Designing a minibinder against a Y family DNA polymerase from Eubacteriales

Target sequence: MGQRHILHCDCNSFYASVEMQEHPELRGKSIAVCGDPEARHGIVLTASYPAKRMGVKTAMPIWEAEQHCRDLIVVPANYGKYQKYSSYVREIFRDYTDQVESFGLDEAWLDITGSLGLFGDPVKIAKEISDRIKRELGITVSIGVSFNKITAKFGSDYKKPDAITVIEPDTYKQIVYPLPVGDLFQ

Starting binder sequence: NFRELFEDAVELAEDMFPDKKELKEVIKKLAELVKEMEKLSKEGGPKFLPKKLFKKIVEEGQKRQ

Backbone model:
């Protein structure tokens, strides 16, 4: 039985990235996307990386996020916009494989085991996907390249943003065994 | 899909726990975790399952060193 080749693709700060793609004046700024139309009464759904560096986190009340980040720009969510970008990302995925399992709007597992003969090795495919998402959609993705869905997900969470992390069958134990579990899973 | 995630977790456990008695114990704990998460998923919980499964596997491996 041959080894599976699984990608886990995780669009970085997806809602915030879409907002910055659509609104160039927001690029590079500390922003938080909130689900409540009255943004100050809600929670952070997604924060840009500058805001994350200031300590803004998912699920944090907006009033608390503003205490961490005085120049925070709060943007109401527009789910139709995010659904559209999610569909564009899926169209890119389906150029490489029919085996796409979506996991929310911003994540997916791709089984590319049957695609290597046509498209090259798994890392090459991951790089092409990442480059196309940037070029065509203006957003970034972190990709885990691995042998099953769990280790692929671990790989995409290991380094963000805009990163490709390979987790191999014979080396993943060396990464995970020495560290406290809390440090590994942030 | 919970079944596929469980199967992938068992695959990892088989790789990490060559002793059959330890493996059976770990698989039982993974199955219990999946059952708990399936109960919660009717309330929106499946997104955390891959992380929780991997965390459990690592914890059991560290315990048995």
């Amino acid at each position: 039985m041959g080894q599976r080749h699984i990608l886990h693709c995780d669009c970085n700060s997806f809602y915030a990235s879409v907002e910055m793609q659509e609104h160039p004046e927001l690029r590079g700024k500390s922003i938080a996307v909130c689900g409540d139309p009255e943004a100050r009464h809600g929670i952070v759904l997604t924060a840009s990386y500058p805001a994350k560096r200031m300590g803004v986190k998912t699920a944090m009340p907006i009033w608390e996020a503003e205490q961490h980040c005085r120049d925070l720009i709060v943007v109401p969510a527009n789910y139709g916009k995010y659904q559209k970008y999610s569909s564009y990302v899926r169209e890119i995925f389906r150029d490489y494989t029919d085996q796409v399992e979506s996991f929310g709007l911003d994540e997916a597992w791709l089984d590319i085991t049957g695609s290597l003969g046509l498209f090259g090795d798994p890392v090459k495919i991951a790089k092409e996907i990442s480059d196309r998402i940037k070029r065509e959609l203006g957003i970034t993705v972190s990709i885990g390249v691995s042998f099953n869905k769990i280790t692929a997900k671990f790989g995409s969470d290991y380094k963000k943003p805009d990163a490709i992390t390979v987790i191999e069958p014979d080396t993943y134990k060396q990464i995970v065994y020495p560290l406290p579990v809390g440090d590994l899973f942030q | 899909n919970f079944r596929e995630l469980f199967e992938d977790a068992v695959e990892l456990a088989e790789d990490m726990f060559p002793d059959k008695k330890e493996l059976k114990e770990v698989i039982k704990k993974l199955a219990e975790l999946v059952k708990e998460m399936e109960k919660l998923s009717k309330e929106g919980g499946p997104k955390f399952l891959p992380k929780k499964l991997f965390k459990k596997i690592v914890e059991e491996g560290q315990k048995r060193q």

Nothing here is measured: all structures and effects on binding are computed predictions.

1. In the starting design, our first lead, F54 on binder helix 3 sits against target I150, F154, Y172, V176 and F185. Is F54V likely to hurt the interaction? Yes, it is predicted to hurt badly, and the starting design stays. The variant has no reliable placement on the target, probably because valine is too small to fill the hydrophobic pocket that holds the phenyl ring.

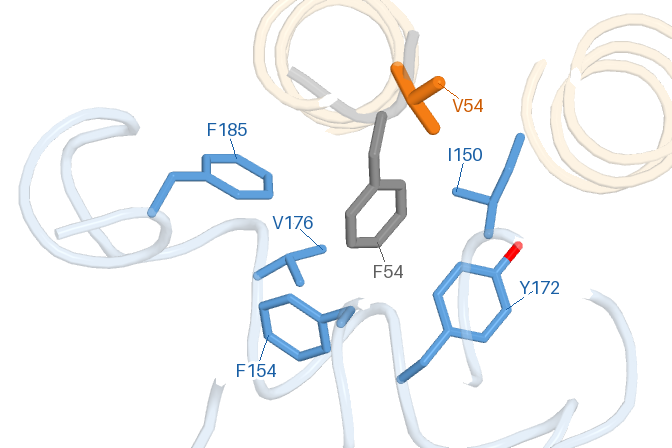
F54V is laid onto the starting pose, with the old side chain gray, the new one orange, and target I150, F154, Y172, V176 and F185 blue. Here and below, any dashes link polar atoms that lie close in one sampled model; a bond that most other predictions lack is treated as absent in the text.

2. Binder K47, on helix 3, leans on target F103. Would K47S count as an affinity-maturing change? Yes, predicted affinity improves, and this variant becomes the current lead. Serine keeps the F103 contact, and binder P46 now joins it. A short, uncharged side chain may let this part of the helix settle more comfortably against the aromatic ring.

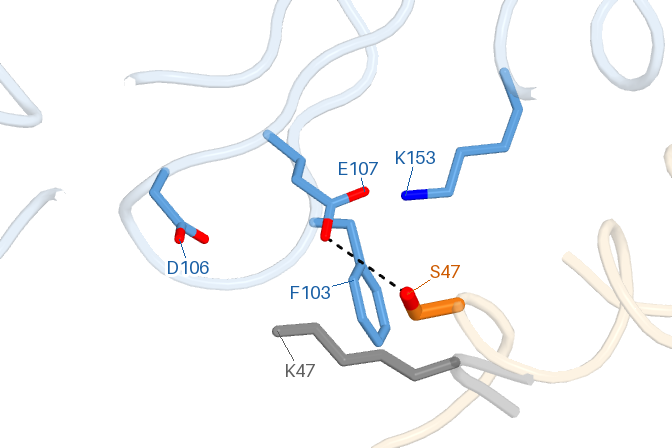
K47S is shown with target F103, D106, E107 and K153.

3. On binder helix 3, G44 grazes target F103, L53 meets target I150, and V58 rests on target V176 and L184. Does G44V/L53F/V58F make the binder less sticky? Yes, it is predicted to be much less sticky and is dropped. No dependable bound arrangement emerges. The two new rings may crowd an already snug interface, although no single change can be blamed.

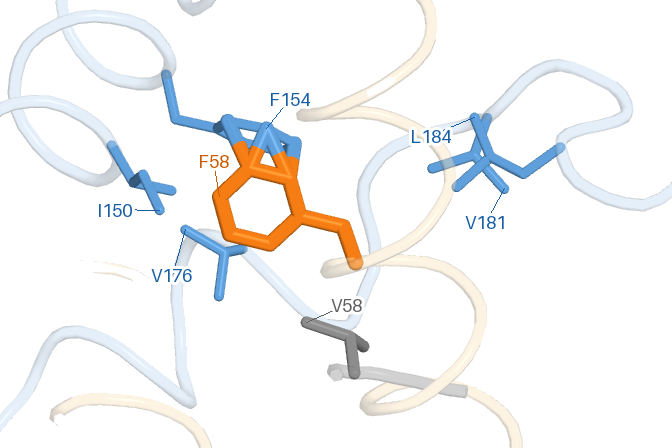
V58F is shown among target I150, F154, V176, V181 and L184.

4. On binder helix 1, L5 lies against target K149, A9 brushes target I150, and L12 nestles among target F147, I150, T151 and Y172. Does binding rise after L5F/A9M/L12E? No, predicted binding falls steeply, and the model cannot place the binder with confidence. Putting a charge into the largely nonpolar site of L12 is a plausible cause, though the added bulk at binder positions 5 and 9 could contribute.

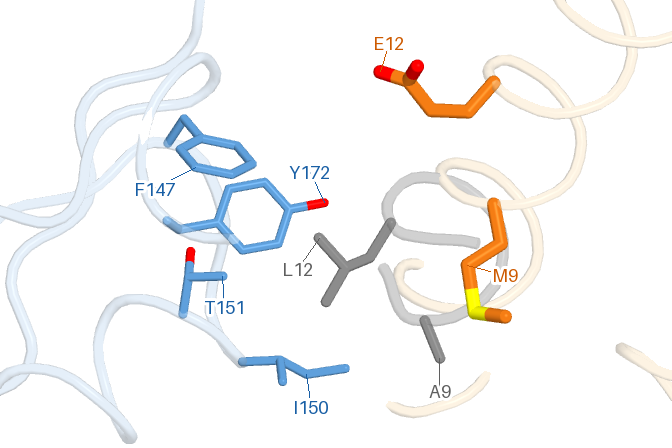
L12E and A9M are overlaid on the earlier pose beside target F147, I150, T151 and Y172.

5. Binder L5 contacts target K149, while binder G44 only skims target F103. If the binder carried L5P/G44L, would it bind more strongly? No, it is expected to bind far more weakly, and its position on the target becomes uncertain. Proline lacks the backbone hydrogen used in helical hydrogen bonds and may distort helix 1. Leucine at position 44 may also need more room than is available.

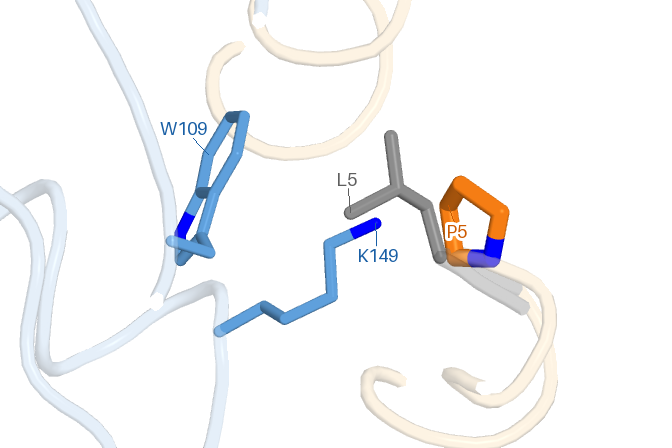
L5P is shown next to target W109 and K149.

6. Binder D8, on helix 1, forms a salt bridge with target R4, makes backbone-mediated hydrogen bonds with target N148 and K149, and fits against N148 and I150. Is D8W likely to harm the interaction? Yes, the predicted harm is severe, and no trustworthy complex results. Tryptophan is bulky and uncharged, so it probably cannot replace a small carboxylate in this polar network.

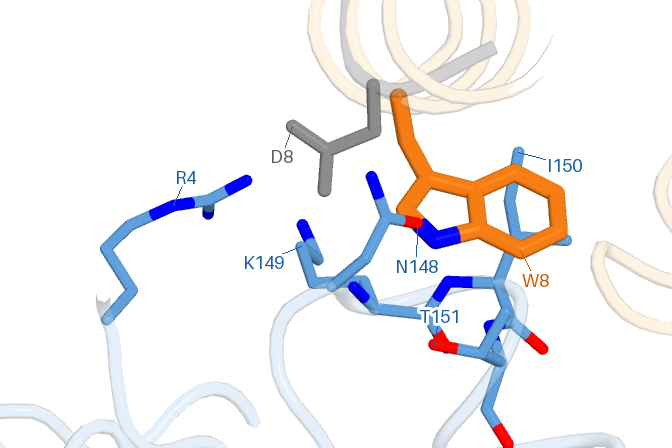
D8W is overlaid on the earlier pose with target R4, N148, K149, I150 and T151.

7. Farther along helix 1, binder D15 hydrogen-bonds to target Y172 and holds target K173 through a salt bridge and a backbone hydrogen bond. Would D15V mature affinity? No, it sharply erodes predicted affinity, leaving no well-defined binding mode. The likely reason is that a nonpolar side chain can neither pair with the lysine nor accept a hydrogen bond from the tyrosine.

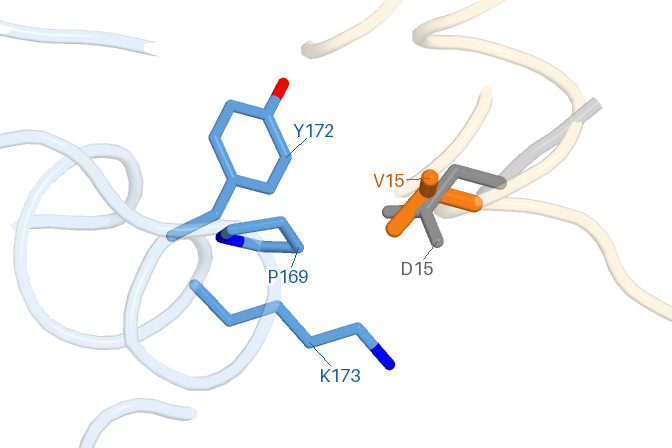
D15V is shown with target P169, Y172 and K173.

8. Binder E4 pairs with target K149 but lies near the like-charged target E101. Binder K55 lies across target V181, L184 and F185, while binder Q62 touches target Y177 and hydrogen-bonds to the backbone of V176, Y177 and L179. With E4Y/K55Y/Q62L, does the binder become less sticky? Yes, far less in the prediction, which finds no convincing placement. Losing both the salt bridge and the glutamine's hydrogen bonds could explain this, as could a poor fit for Y55.

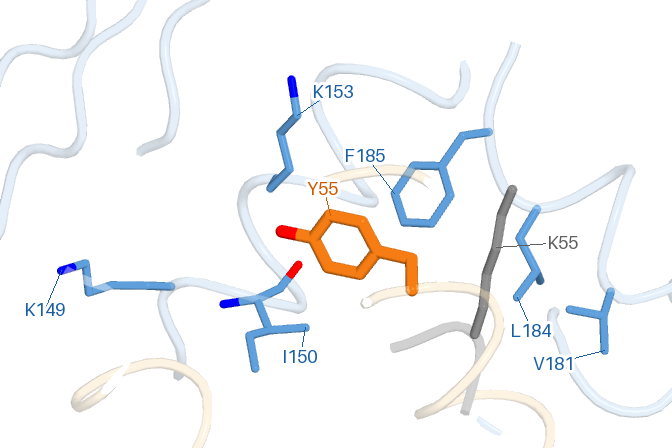
K55Y is overlaid on the earlier pose, with target residues including V181, L184 and F185.

9. Binder K55, against target V181, L184 and F185, can also change without losing its charge. Does binding rise after K55R? No, predicted binding falls, and the current lead keeps its lysine. Arginine still reaches V181 and F185 but no longer L184. Its broad, flat tip may suit this nonpolar patch less well than lysine's slender chain.

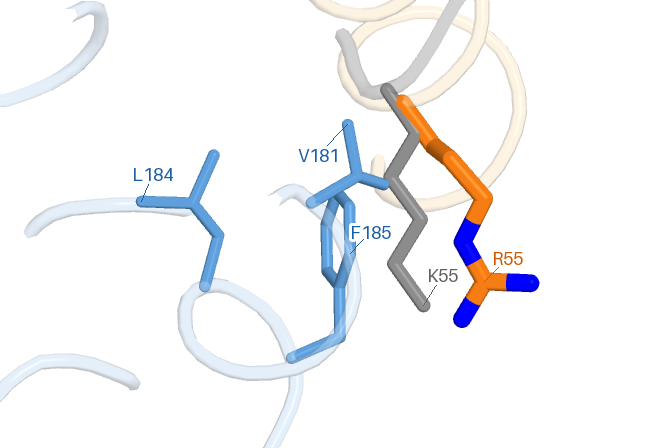
K55R is shown against target V181, L184 and F185.

10. Binder L12 touches target F147, I150, T151 and Y172, and one helical turn later M16 touches target Y172 and Y177. Would L12K/M16E strengthen binding? No, modelled binding weakens greatly, with no secure fit to the target. Both changes put charges where hydrophobic side chains meet aromatic ones, and stripping water from those charges is probably costly.

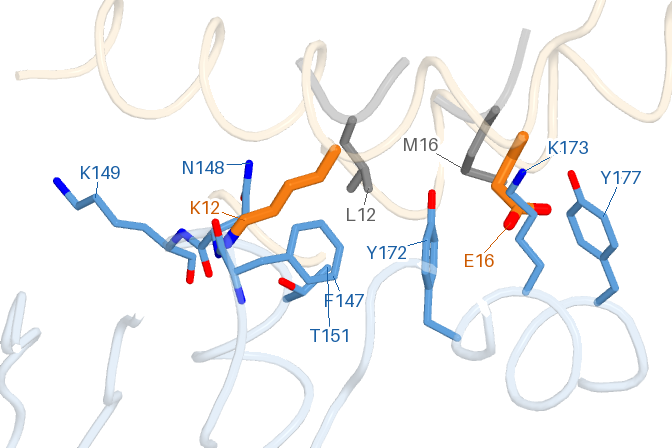
L12K and M16E are overlaid on the earlier pose near target F147, T151, Y172, K173 and Y177.

11. Binder D8 ties into target R4, N148 and K149. On helix 3, binder L53 contacts target I150 and binder E59 contacts target V181. Is D8F/L53Q/E59D likely to hurt the interaction? Yes, a large loss is predicted, and the bound geometry is unresolved. Removing the aspartate at position 8 may be enough, judging by D8W, but a polar Q53 or a shorter D59 could add to the damage.

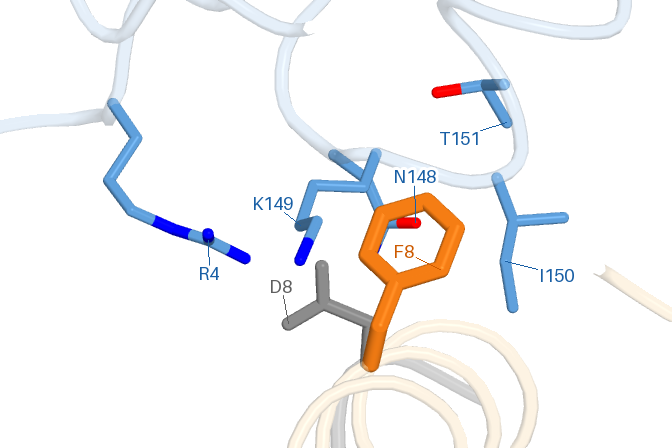
D8F is overlaid on the earlier pose among target R4, N148, K149, I150 and T151.

12. D8E keeps the binder's negative charge beside target R4, N148, K149 and I150, and adds just one methylene group. Is this an affinity-maturing change? No, computed affinity drops heavily, and the binder again lacks a reliable placement. Charge alone appears insufficient here. Together with the aromatic replacements, this suggests that the network depends on aspartate's exact reach.

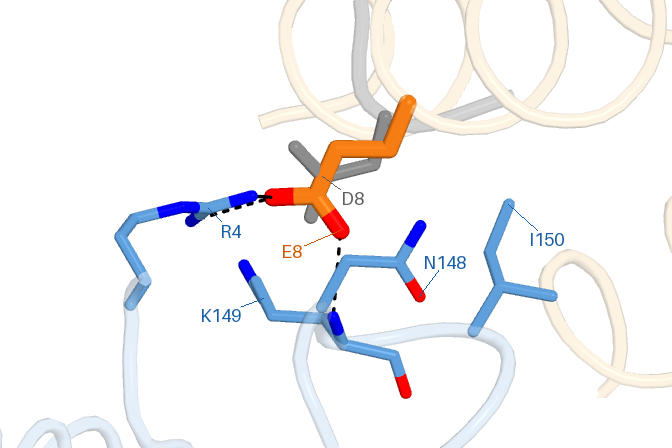
D8E is shown with target R4, N148, K149 and I150.

13. Binder L33, on helix 2, has no lasting contact with the target, whereas binder P46, on helix 3, rests on target F103. Does L33I/P46L make the binder less sticky? No, it is predicted to become stickier, and both changes join K47S in the current lead. I33 remains off the interface, and L46 keeps the F103 contact. Leucine may cover that ring better, though an effect of I33 on the binder's own fold cannot be excluded.

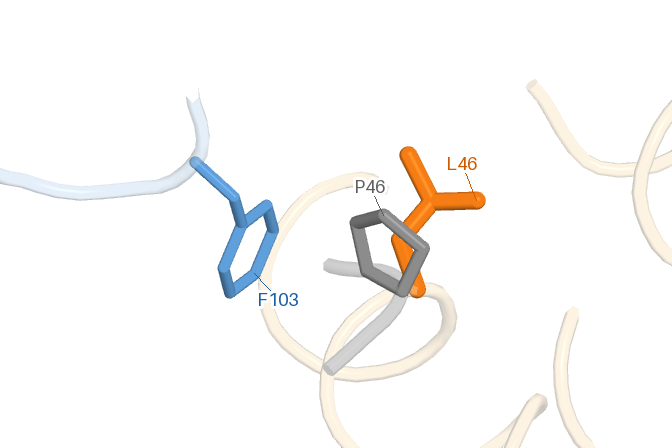
P46L is shown beside target F103.

14. F54Y adds a hydroxyl to the binder ring surrounded by target I150, F154, Y172, V176 and F185. Does binding rise? No, predicted binding falls a long way. Of those five partners, tyrosine keeps only I150 and F154, and binder K55 also loses target L184. The pocket seems to tolerate neither an added polar group nor, as F54V suggests, a much smaller side chain.

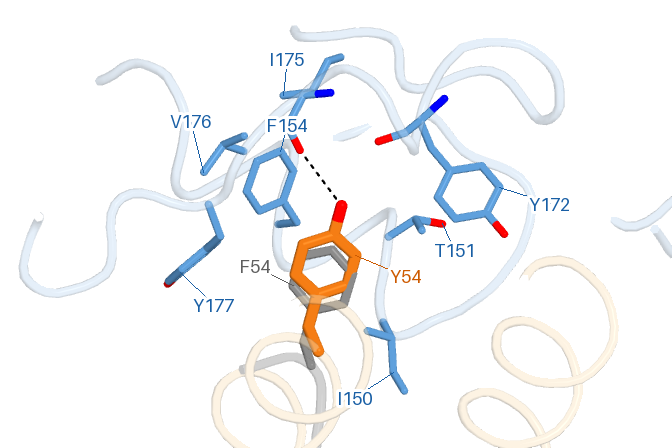
F54Y is shown with target residues including I150, F154, Y172 and V176.

15. Binder A9 lightly touches target I150, and binder P50, on helix 3, sits against target W109. If the binder carried A9Q/P50E, would it hold on more tightly? No, its predicted hold is far weaker, and no credible complex is found. Both changes bring longer, polar side chains up to hydrophobic surfaces, which may favor compact partners. Their separate effects are unknown.

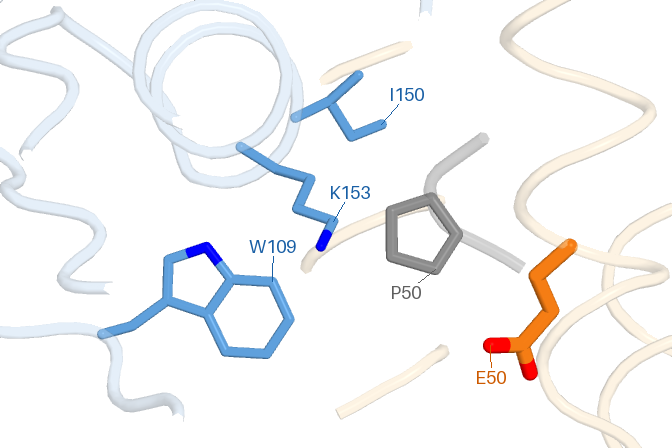
P50E is overlaid on the earlier pose near target W109, I150 and K153.

16. Binder D15 makes polar bonds with target Y172 and K173, and binder P50 meets target W109. Is D15L/P50S likely to damage the interaction? Yes, the predicted damage is large. L15 touches target F147 instead, and S50 touches target K153. Binder L5 and A9 gain target I150 while D8 and L12 lose it; L12 also loses target N148, and binder L46 gains target W109. As with D15V, the missing polar bonds probably matter, though P50S may share the blame.

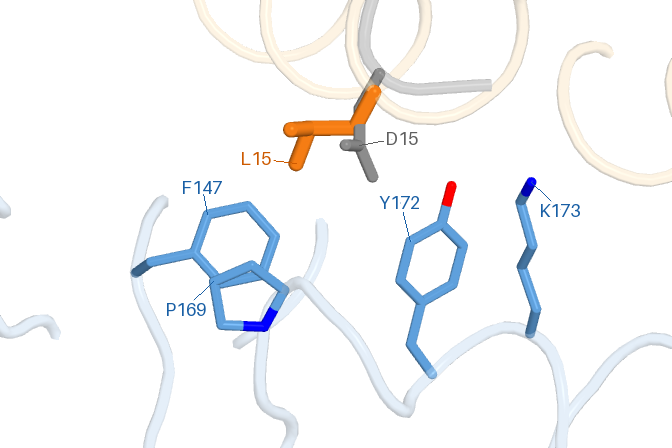
D15L is shown with target F147, P169, Y172 and K173.

17. On binder helix 3, E43 just reaches target F103 and G61 just reaches target Y177, which the binder's terminal Q65 also contacts. Would E43F/G61I/Q65F mature affinity? No, predicted affinity erodes greatly. F65 stays on Y177, but F43 and I61 find no steady partner. Binder L46 and S47 lose F103, and binder E11 loses its hydrogen bond to target N148, while binder P50 gains F103 and F54 gains target K153. The extra bulk may shift the binder into a poorer fit.

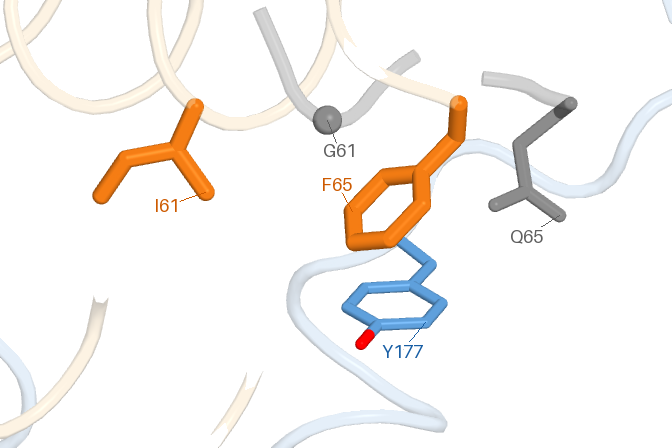
Q65F and G61I are shown near target Y177, with the old binder laid onto the new pose.

18. Binder E4 forms a salt bridge with target K149 close to target E101, binder K51 rests on target F185, and binder G61 grazes target Y177. With E4D/K51E/G61A, does the binder become less sticky? No, it is predicted to be stickier and becomes the current lead. D4 keeps the salt bridge and now also nestles against K149, though E101 is still nearby. E51 retains F185, and A61 makes fuller contact with Y177, while binder K55 loses target L184 and Q62 no longer rests against Y177. Alanine's small methyl group and preference for helices may help, but none of the three changes is tested alone.

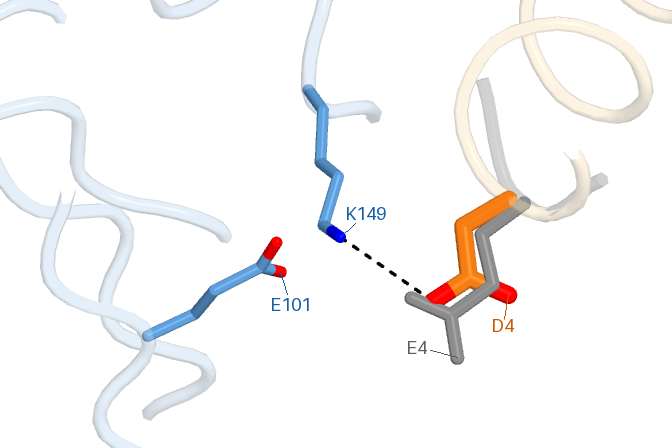
E4D is shown with target E101 and K149.

The best design overall carries E4D/L33I/P46L/K47S/K51E/G61A. It is predicted to bind far better than the starting design, and its interface is modelled with confidence.

Final binder sequence: NFRDLFEDAVELAEDMFPDKKELKEVIKKLAEIVKEMEKLSKEGGLSFLPEKLFKKIVEEAQKRQ

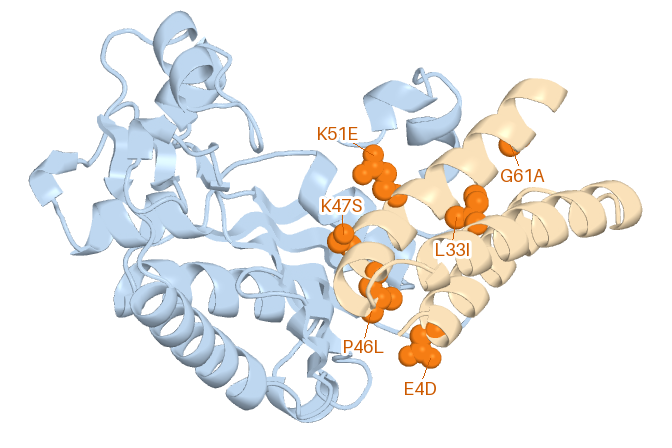
The final complex has the target in pale blue and the binder in pale orange, with side chains that differ from the start as orange spheres.

For this target, the predictions favor a hydrophobic core supplied by binder helices 1 and 3 and flanked by precise polar contacts. Binder position 54 does best with phenylalanine among target I150, F154, Y172, V176 and F185. Binder L5, L12, M16, P50, L53 and V58 extend that surface, although they are only changed in combinations.

The favored polar anchors are aspartate at binder position 8, facing target R4, N148 and K149, and aspartate at 15, facing target Y172 and K173. Binder E11 and Q62 add hydrogen bonds. At the edges, the predictions prefer serine to lysine at binder position 47 and lysine to arginine at 55. Binder L46, D4, E51 and A61 are favored as parts of combined changes.

The predictions argue against shrinking or hydroxylating binder F54, lengthening D8 even by one carbon, and making D15 nonpolar. Less directly, they also argue against charges at binder positions 12 and 16, proline in helix 1, and several bulky additions at once along helix 3.